# Substitutions in a minibinder against a hemoglobin-like flavoprotein

The starting design is a minibinder of 91 residues that lays its first helix among the helices of the target, a hemoglobin-like flavoprotein from Reichenbachiella (possibly just one domain of it). Every structure and binding effect here is a computational prediction, with no experimental measurement behind it.

Target sequence: MKELTSREIQVLKKSWKDMAPRLHEMTACFYNNLYSIDRALVPSFSDQLAMYKQADKALYSIGFLIASLENLLIANAGIRKIFSEYGATHKKIKLSDSSKVIKAFILAAKSTLRDEWSNETSICWYRLFTILLELLNNRMTYTRPEHLRI

Starting binder sequence: MKKKLSLAALAFALFALAMFLLYISKEEREKQKKKSKKFFDEMIDELEEEAKDDPKAKKKISLFRKFVDWFFSDDGDDDPPEPPQEFLKLV

Folding the sequences together gives this model.
């Protein structure tokens, strides 16, 4: 489970296209899912508005990731370099917390898009986020496409 | 290995930061956003220099800069601004 296939990329781009006009709507669902999965991930009442704004921004940031999917595999070394310099100050991110946030997102997309969202779609998004987390943690053995080898 | 910075790498970095900001307090979030904004501005400046002879790349990088400006905008504005309209056309 190392590389996204062309089919998986097509599924991700199609579902993102369906999702993007409804991202603001999804933010409330995403936030409620986080609360249901682990209350410790949800800030205090006094910080809720700032948190909704941050979650909204987080969901929208996925769009540039999707627009860059074909180049993501090529960018592997660049990603590691950036996160070796940047992520050293953020080593406190727990992998278990990341999986909870991913689950909250996928559940929000599923509930918002309903019949437009399939089990295949959930699997593709889960695989995307898993690959990204492994790149972030610098623990993934990753095979670059042969014609793009560096 | 020396690799040039890419827009894809910065997009991933921004997403990773976005997820990280969900885990921390408001005070820590504000501190991290200031430091990170400077980091992204500097990286975008490098991307623009690398792409100075490529108009399509410059357009994509310009859009990314507008998104980054929006992403890091202060929550003290009366309304949270929507992302740049061109971003909605990209996806």
């Amino acid at each position: 489970m190392k590389e996204l296939t062309s089919r998986e990329i097509q599924v991700l781009k199609k579902s993102w296209k369906d999702m993007a006009p409804r991202l603001h709507e999804m933010t409330a669902c995403f936030y409620n899912n986080l609360y249901s999965i682990d209350r410790a991930l949800v800030p205090s009442f006094s910080d809720q508005l700032a948190m909704y704004k941050q979650a909204d921004k987080a969901l929208y940031s996925i769009g540039f990731l999707i627009a860059s999917l074909e180049n993501l595999l090529i960018a592997n070394a660049g990603i590691r370099k950036i996160f070796s310099e940047y992520g050293a100050t953020h080593k406190k991110i727990k992998l278990s917390d990341s999986s909870k946030v991913i689950k909250a997102f996928i559940l929000a997309a599923k509930s918002t898009l309903r019949d437009e969202w399939s089990n295949e779609t959930s699997i593709c998004w889960y695989r995307l986020f898993t690959i990204l987390l492994e790149l972030l943690n610098n623990r993934m053995t990753y095979t670059r496409p042969e014609h793009l080898r560096i | 290995m020396k690799k040039k910075l890419s827009l894809a790498a910065l997009a991933f970095a921004l997403f990773a930061l976005a997820m990280f900001l969900l885990y921390i307090s408001k005070e820590e979030r504000e501190k991290q956003k200031k430091k990170s904004k400077k980091f992204f501005d500097e990286m975008i400046d490098e991307l623009e220099e690398e792409a100075k002879d490529d108009p399509k790349a410059k357009k994509k990088i310009s859009l990314f800069r507008k998104f980054v400006d929006w992403f890091f905008s202060d929550d003290g504005d009366d309304d949270p601004p929507e992302p740049p309209q061109e971003f909605l056309k990209l996806v």

Binder helix 1 presents F12, F15, M19, L22 and Y23 to a largely nonpolar surface that includes target F30, L65, I79, V101 and L132. Helix 2 runs past target D47, I82 and Y86. Helices 3 and 4 and the neighbouring loops cover target K57, Y60 and F64. Each trial makes one substitution in the best design so far and is compared with that design.

## Trial 1: S36P

Q: Binder S36, in helix 2, forms a hydrogen bond with target Y86. What happens with proline in its place?

A: The design ranks worse, and the starting design stays. P36 rests against Y86 without the hydrogen bond, and helix 1 loses contact with target N71, I93 and V101. Proline has no hydroxyl and tends to distort helices, and either could account for the decline.

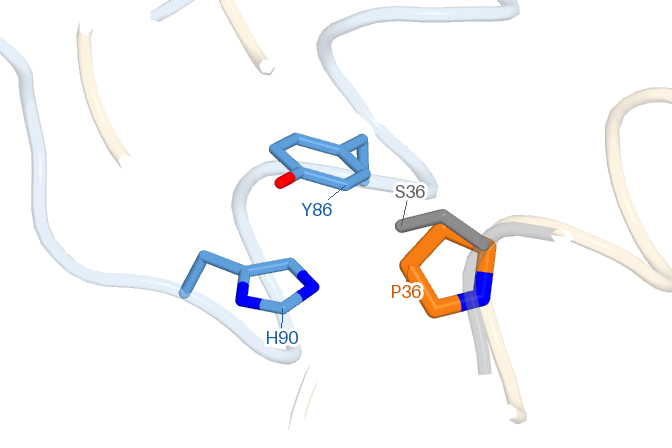
S36P near target Y86 and H90, with the old side chain gray, the new one orange and target residues blue. Only one of the repeated predictions is pictured each time, with dashes for its possible hydrogen bonds; the text goes by what most predictions agree on, which may be fewer bonds.

## Trial 2: L22K

Q: Binder L22, in helix 1, nestles among target F30, M51, Q54 and A55. How does lysine fare there?

A: Predicted affinity is about the same, so leucine is kept. K22 turns toward target L41, touching it and hydrogen bonding to its backbone. The flexible lysine may make up for the lost packing by finding a polar partner for its charged tip.

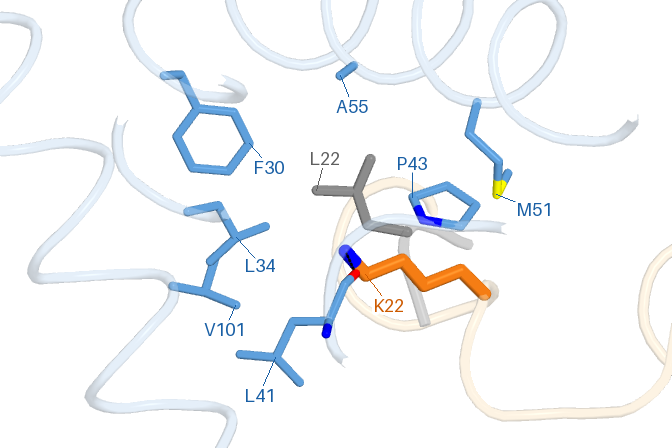
L22K with target F30, L34, L41, M51 and A55.

## Trial 3: S6N

Q: Binder S6, in the loop before helix 1, only grazes target A75. Does asparagine make a difference?

A: The ranking is essentially unchanged, and serine stays. N6 is just as loosely associated with A75, although binder L10 now reaches target I82. Exchanging small polar side chains at the rim probably alters little that matters.

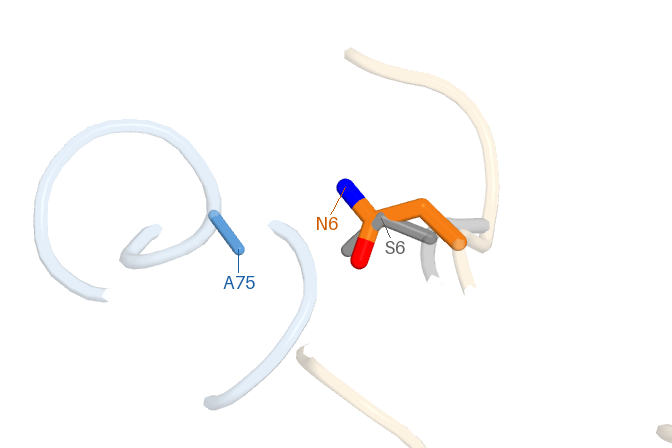
S6N beside target A75.

## Trial 4: V91M

Q: Binder V91, the C-terminal residue, touches target W16 and G63. What does methionine do here?

A: The modelled interface improves, and the V91M variant becomes the best design so far. M91 keeps W16 and trades G63 for target A20 and Y60. Its longer, flexible side chain plausibly fills this aromatic-lined patch better than valine does. That appears to outweigh contacts lost elsewhere, including binder M19 with target V101.

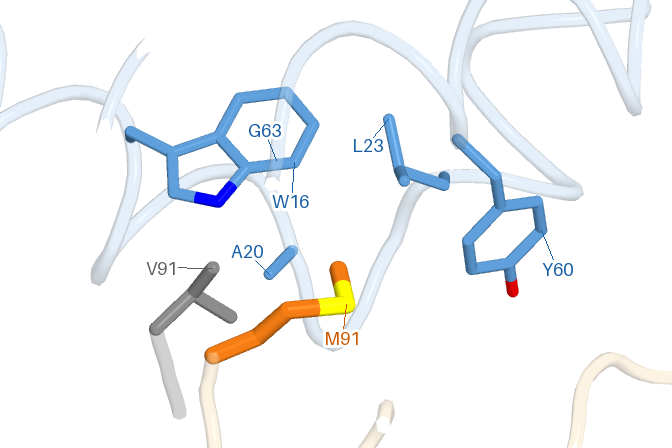
V91M with target W16, A20, L23, Y60 and G63.

## Trial 5: F39N

Q: Binder F39, in helix 2, leans on target I82. What follows when it becomes asparagine?

A: Predicted affinity is much lower, and the substitution is dropped. N39 hydrogen bonds to target E85, while binder M43 takes up contact with I82. An exposed hydrogen bond competes with water and is probably poor compensation for the ring's nonpolar surface.

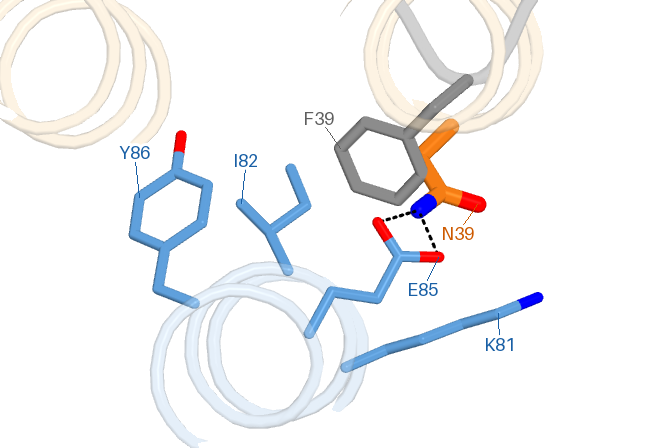
F39N with target K81, I82, E85 and Y86.

## Trial 6: L22F

Q: Binder L22 still sits against target F30, M51, Q54 and A55. How does phenylalanine compare?

A: This design ranks worse, so L22 remains. F22 keeps F30, M51 and A55 but not Q54. Along the same helix, F12 loses target L135 and F15 loses target L65. Since flexible lysine is tolerated here, the trouble may be a rigid, bulky ring that nudges helix 1 out of place.

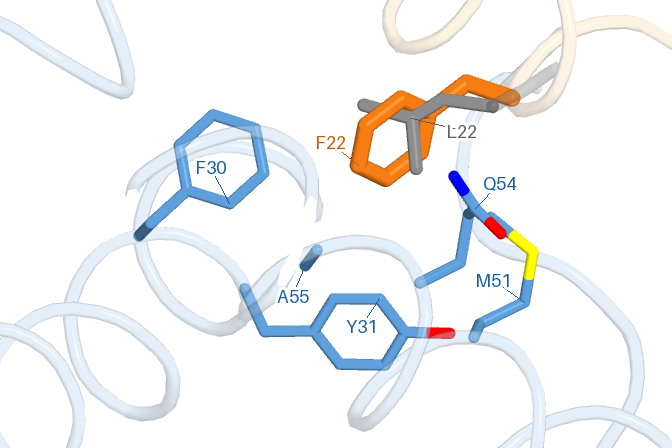
L22F with target F30, Y31, M51, Q54 and A55.

## Trial 7: K26H

Q: Binder K26, in helix 2, lies against target D47. What is the effect of histidine?

A: The substitution is predicted to weaken binding greatly and is not kept. H26 still touches D47, but the binder moves on the target, and the salt bridge from binder R29 to D47 breaks. Histidine is shorter than lysine and mostly neutral, so it likely complements this acidic spot less well.

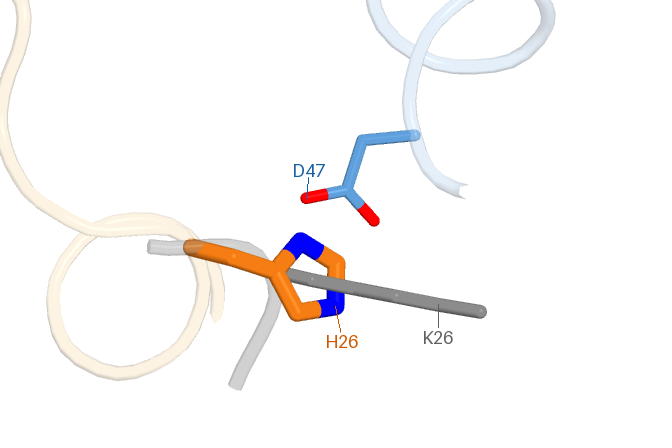
K26H beside target D47.

## Trial 8: A18L

Q: Binder A18, in helix 1, faces target A58. What happens with leucine there?

A: The design is far less likely to bind, by the model, and alanine stays. The binder adopts another placement, in which L18 meets target I93. Facing alanines let helices approach closely, so the original arrangement probably has no room for leucine.

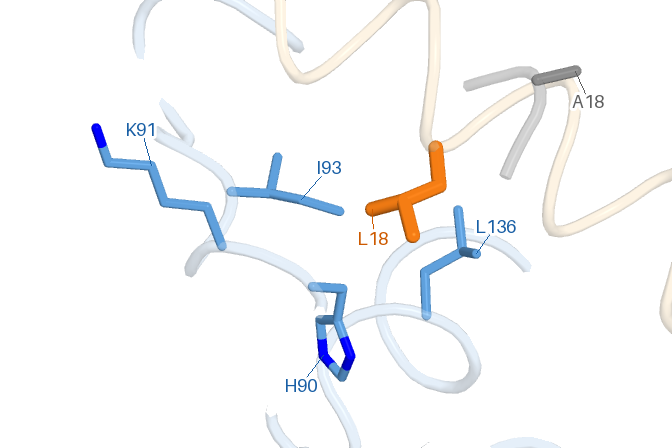
A18L with target H90, K91, I93 and L136, the old binder superimposed on the new placement.

## Trial 9: L88R

Q: Binder L88, in helix 4, just brushes target Y60. How does arginine do?

A: Predicted affinity hardly changes, and leucine is retained. R88 makes no lasting contact with the target. The position seems peripheral enough for a charged side chain to point into solvent at little cost.

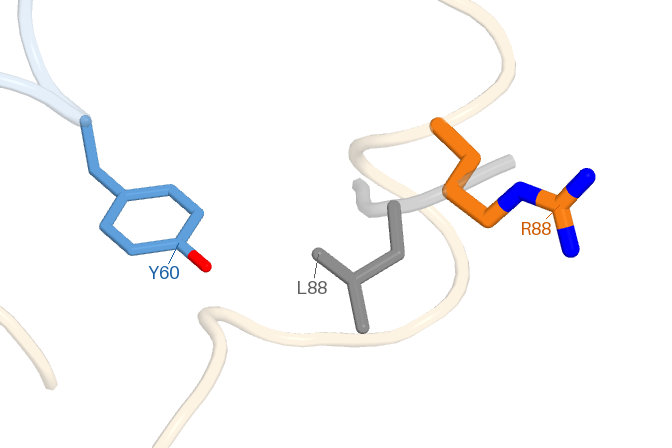
L88R near target Y60.

## Trial 10: F15E

Q: Binder F15, in helix 1, is surrounded by target I62, L65, F129 and L132. What does glutamate bring?

A: The modelled interface deteriorates sharply, and F15 is kept. The binder docks differently, with E15 hydrogen bonding to target H90 and forming a salt bridge with target R139. Burying a carboxylate in the original oily pocket would be costly, which likely explains the move. New polar contacts need not mean a better design.

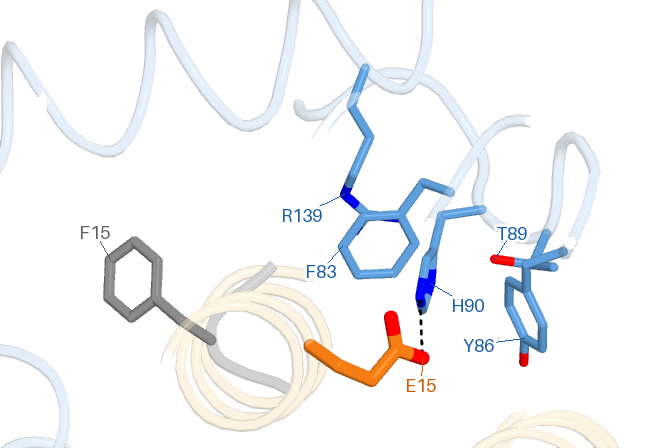
F15E with target F83, Y86, T89, H90 and R139, the old binder overlaid on the new placement.

## Trial 11: F12I

Q: Binder F12, in helix 1, contacts target I79, L132, L135 and L136. What happens when it becomes isoleucine?

A: Predicted affinity is higher, and the design carrying both F12I and V91M becomes the best design so far. I12 gives up L135, keeps the other partners and adds target L65 and L72. Binder K4 gains a backbone hydrogen bond with target G78, and M19 regains target V101. A compact, branched side chain may fit this aliphatic pocket better than a flat ring.

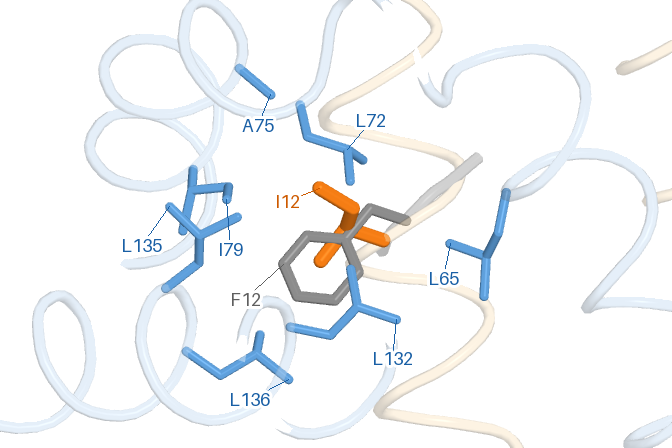
F12I with target L65, L72, A75, I79, L132, L135 and L136.

## Trial 12: R29T

Q: Binder R29, in helix 2, forms a salt bridge with target D47 and touches target M51. How does threonine fare?

A: It ranks far worse and is set aside. T29 has no stable partner on the target, and the binder slides, separating its L5 from target I82 and its A9 from target G78. Threonine lacks arginine's reach and charge, so an anchor is probably lost.

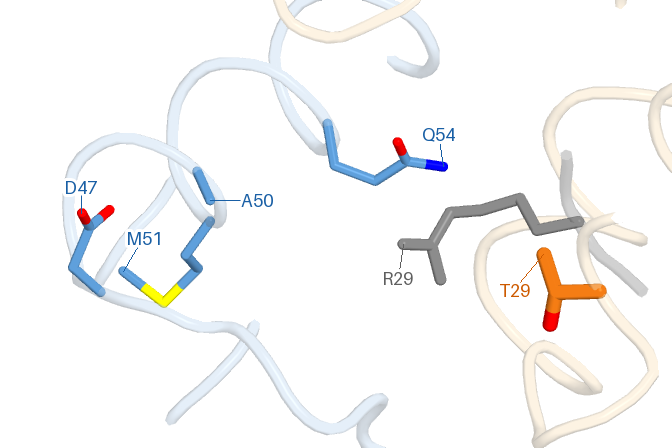
R29T with target D47, A50, M51 and Q54.

## Trial 13: R29N

Q: Binder R29 still pairs with target D47 and lies along target M51. What about asparagine?

A: Predicted affinity is much lower, so arginine stays. N29 finds no consistent contact, and the binder settles in a different orientation. Together with threonine, this suggests that polarity is not enough and that the site needs length, positive charge or both.

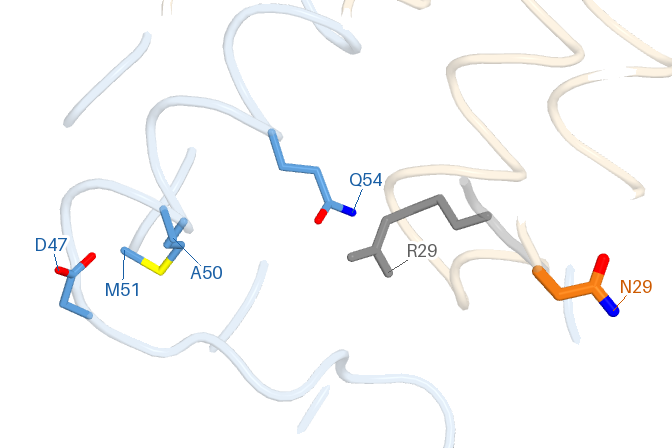
R29N with target D47, A50, M51 and Q54.

## Trial 14: L21A

Q: Binder L21, in helix 1, rests on target Q54. What does a change to alanine do?

A: The design ranks far worse, and leucine remains. A21 still touches Q54, but binder K26 loses target D47, R29 loses target M51, and the K4 backbone bond disappears. The local contact does not explain so large a drop. Leucine's bulk may help position the neighbouring parts of the binder.

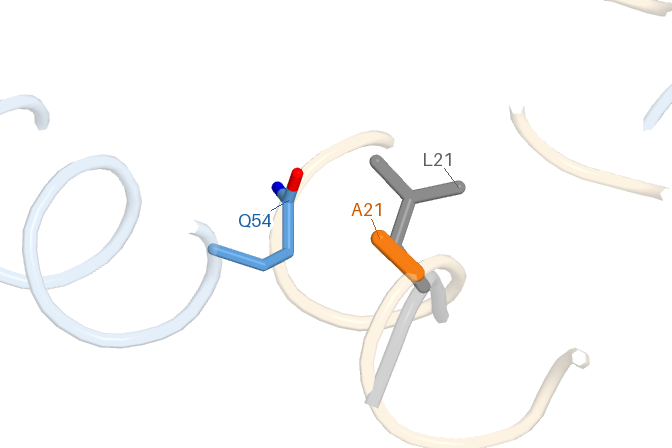
L21A beside target Q54.

## Trial 15: K33L

Q: Binder K33, in helix 2, sits close to the like charge of target K57. How does leucine compare?

A: The model finds it about equally likely to bind, and lysine is kept. L33 removes the pairing of like charges but only skims target Q54, while binder A8 loses target N71. Any repulsion between the lysines is probably mild, perhaps because water screens it.

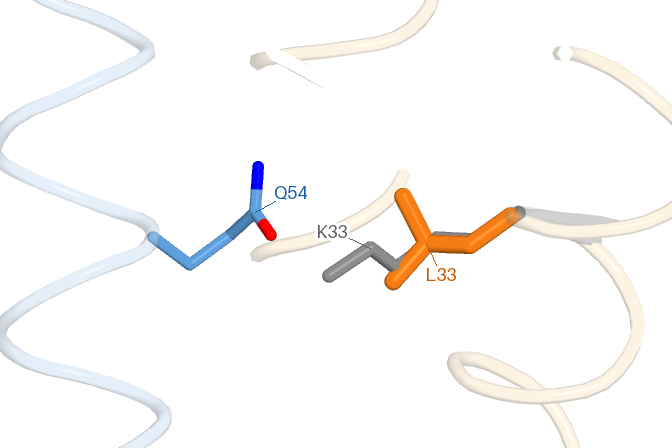
K33L near target Q54.

## Trial 16: L21V

Q: Binder L21 again starts out against target Q54. What is the result with valine?

A: The substitution is predicted to weaken binding and is dropped. V21 keeps Q54, but as with alanine, the K4 backbone bond and the contact from binder K26 to target D47 vanish. The penalty is smaller than alanine's, which fits the idea that side-chain size matters here.

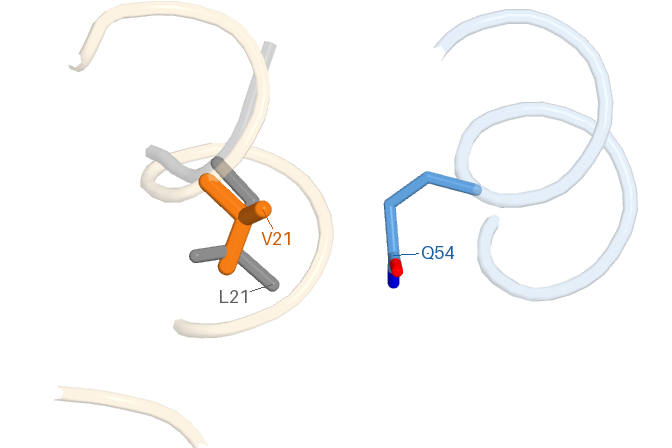
L21V beside target Q54.

## Trial 17: F67H

Q: Binder F67, in helix 3, lies across target Y60, S61 and F64. What does histidine do there?

A: The modelled interface deteriorates, so phenylalanine stays. H67 keeps Y60 and F64 but loses S61. The binder's tail rearranges, with P80 and P84 replacing P83, F87 and L88 against Y60. A smaller, more polar ring probably supports this aromatic cluster less well.

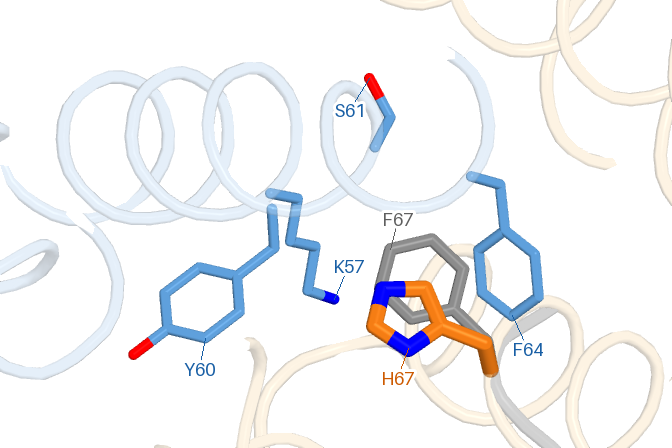
F67H with target K57, Y60, S61 and F64.

## Trial 18: K4F

Q: Binder K4, in the N-terminal loop, has a backbone-to-backbone hydrogen bond with target G78. What happens with phenylalanine?

A: The ranking stays level, and lysine is retained. F4 holds no persistent contact with the target. Losing the backbone bond has no evident cost, so it is probably a minor part of the interface.

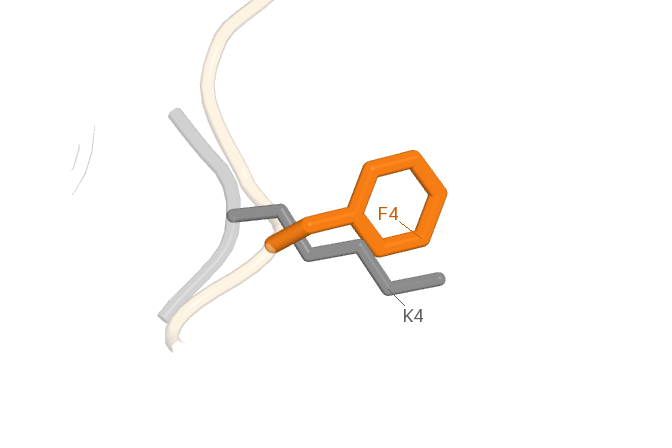
K4F, with no target residue near enough to be drawn.

## The final design

The best design overall carries V91M and F12I, and it ranks far better than the starting design. Its interface is predicted with confidence, though whether it really binds is unknown.

Final binder sequence: MKKKLSLAALAIALFALAMFLLYISKEEREKQKKKSKKFFDEMIDELEEEAKDDPKAKKKISLFRKFVDWFFSDDGDDDPPEPPQEFLKLM

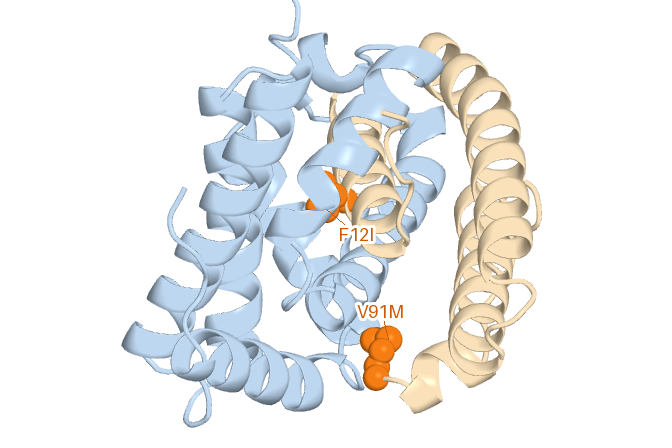
The whole final complex, with the target pale blue, the binder pale orange and the side chains that differ from the start as orange spheres.

## What this target wants from a binder

The predictions favor a nonpolar helix 1 with each side chain sized to its site. Binder position 12 does better with isoleucine than phenylalanine among target L65, L72, I79, L132 and L136. Position 15 suits phenylalanine beside target I62 and F129, and position 18 suits a small alanine opposite target A58. Leucine outranks smaller residues at 21. At 22, leucine and lysine rank alike and phenylalanine falls behind.

On helix 2, the model favors long, positive side chains at 26 and 29 near target D47, serine at 36 bonded to target Y86, and phenylalanine at 39 over target I82. Around target Y60, it prefers phenylalanine to histidine at binder position 67, and methionine to valine at 91, where the side chain also reaches target W16 and A20.

The changes to avoid, by these predictions, are a negative charge at 15, added bulk at 18, short neutral residues at 26 or 29, proline at 36, and polar replacements for the rings at 39 and 67. Positions 4, 6, 33 and 88 each tolerate the substitution tried, without a predicted gain. Both predicted gains come from reshaping a side chain that is already nonpolar and already in contact with the target.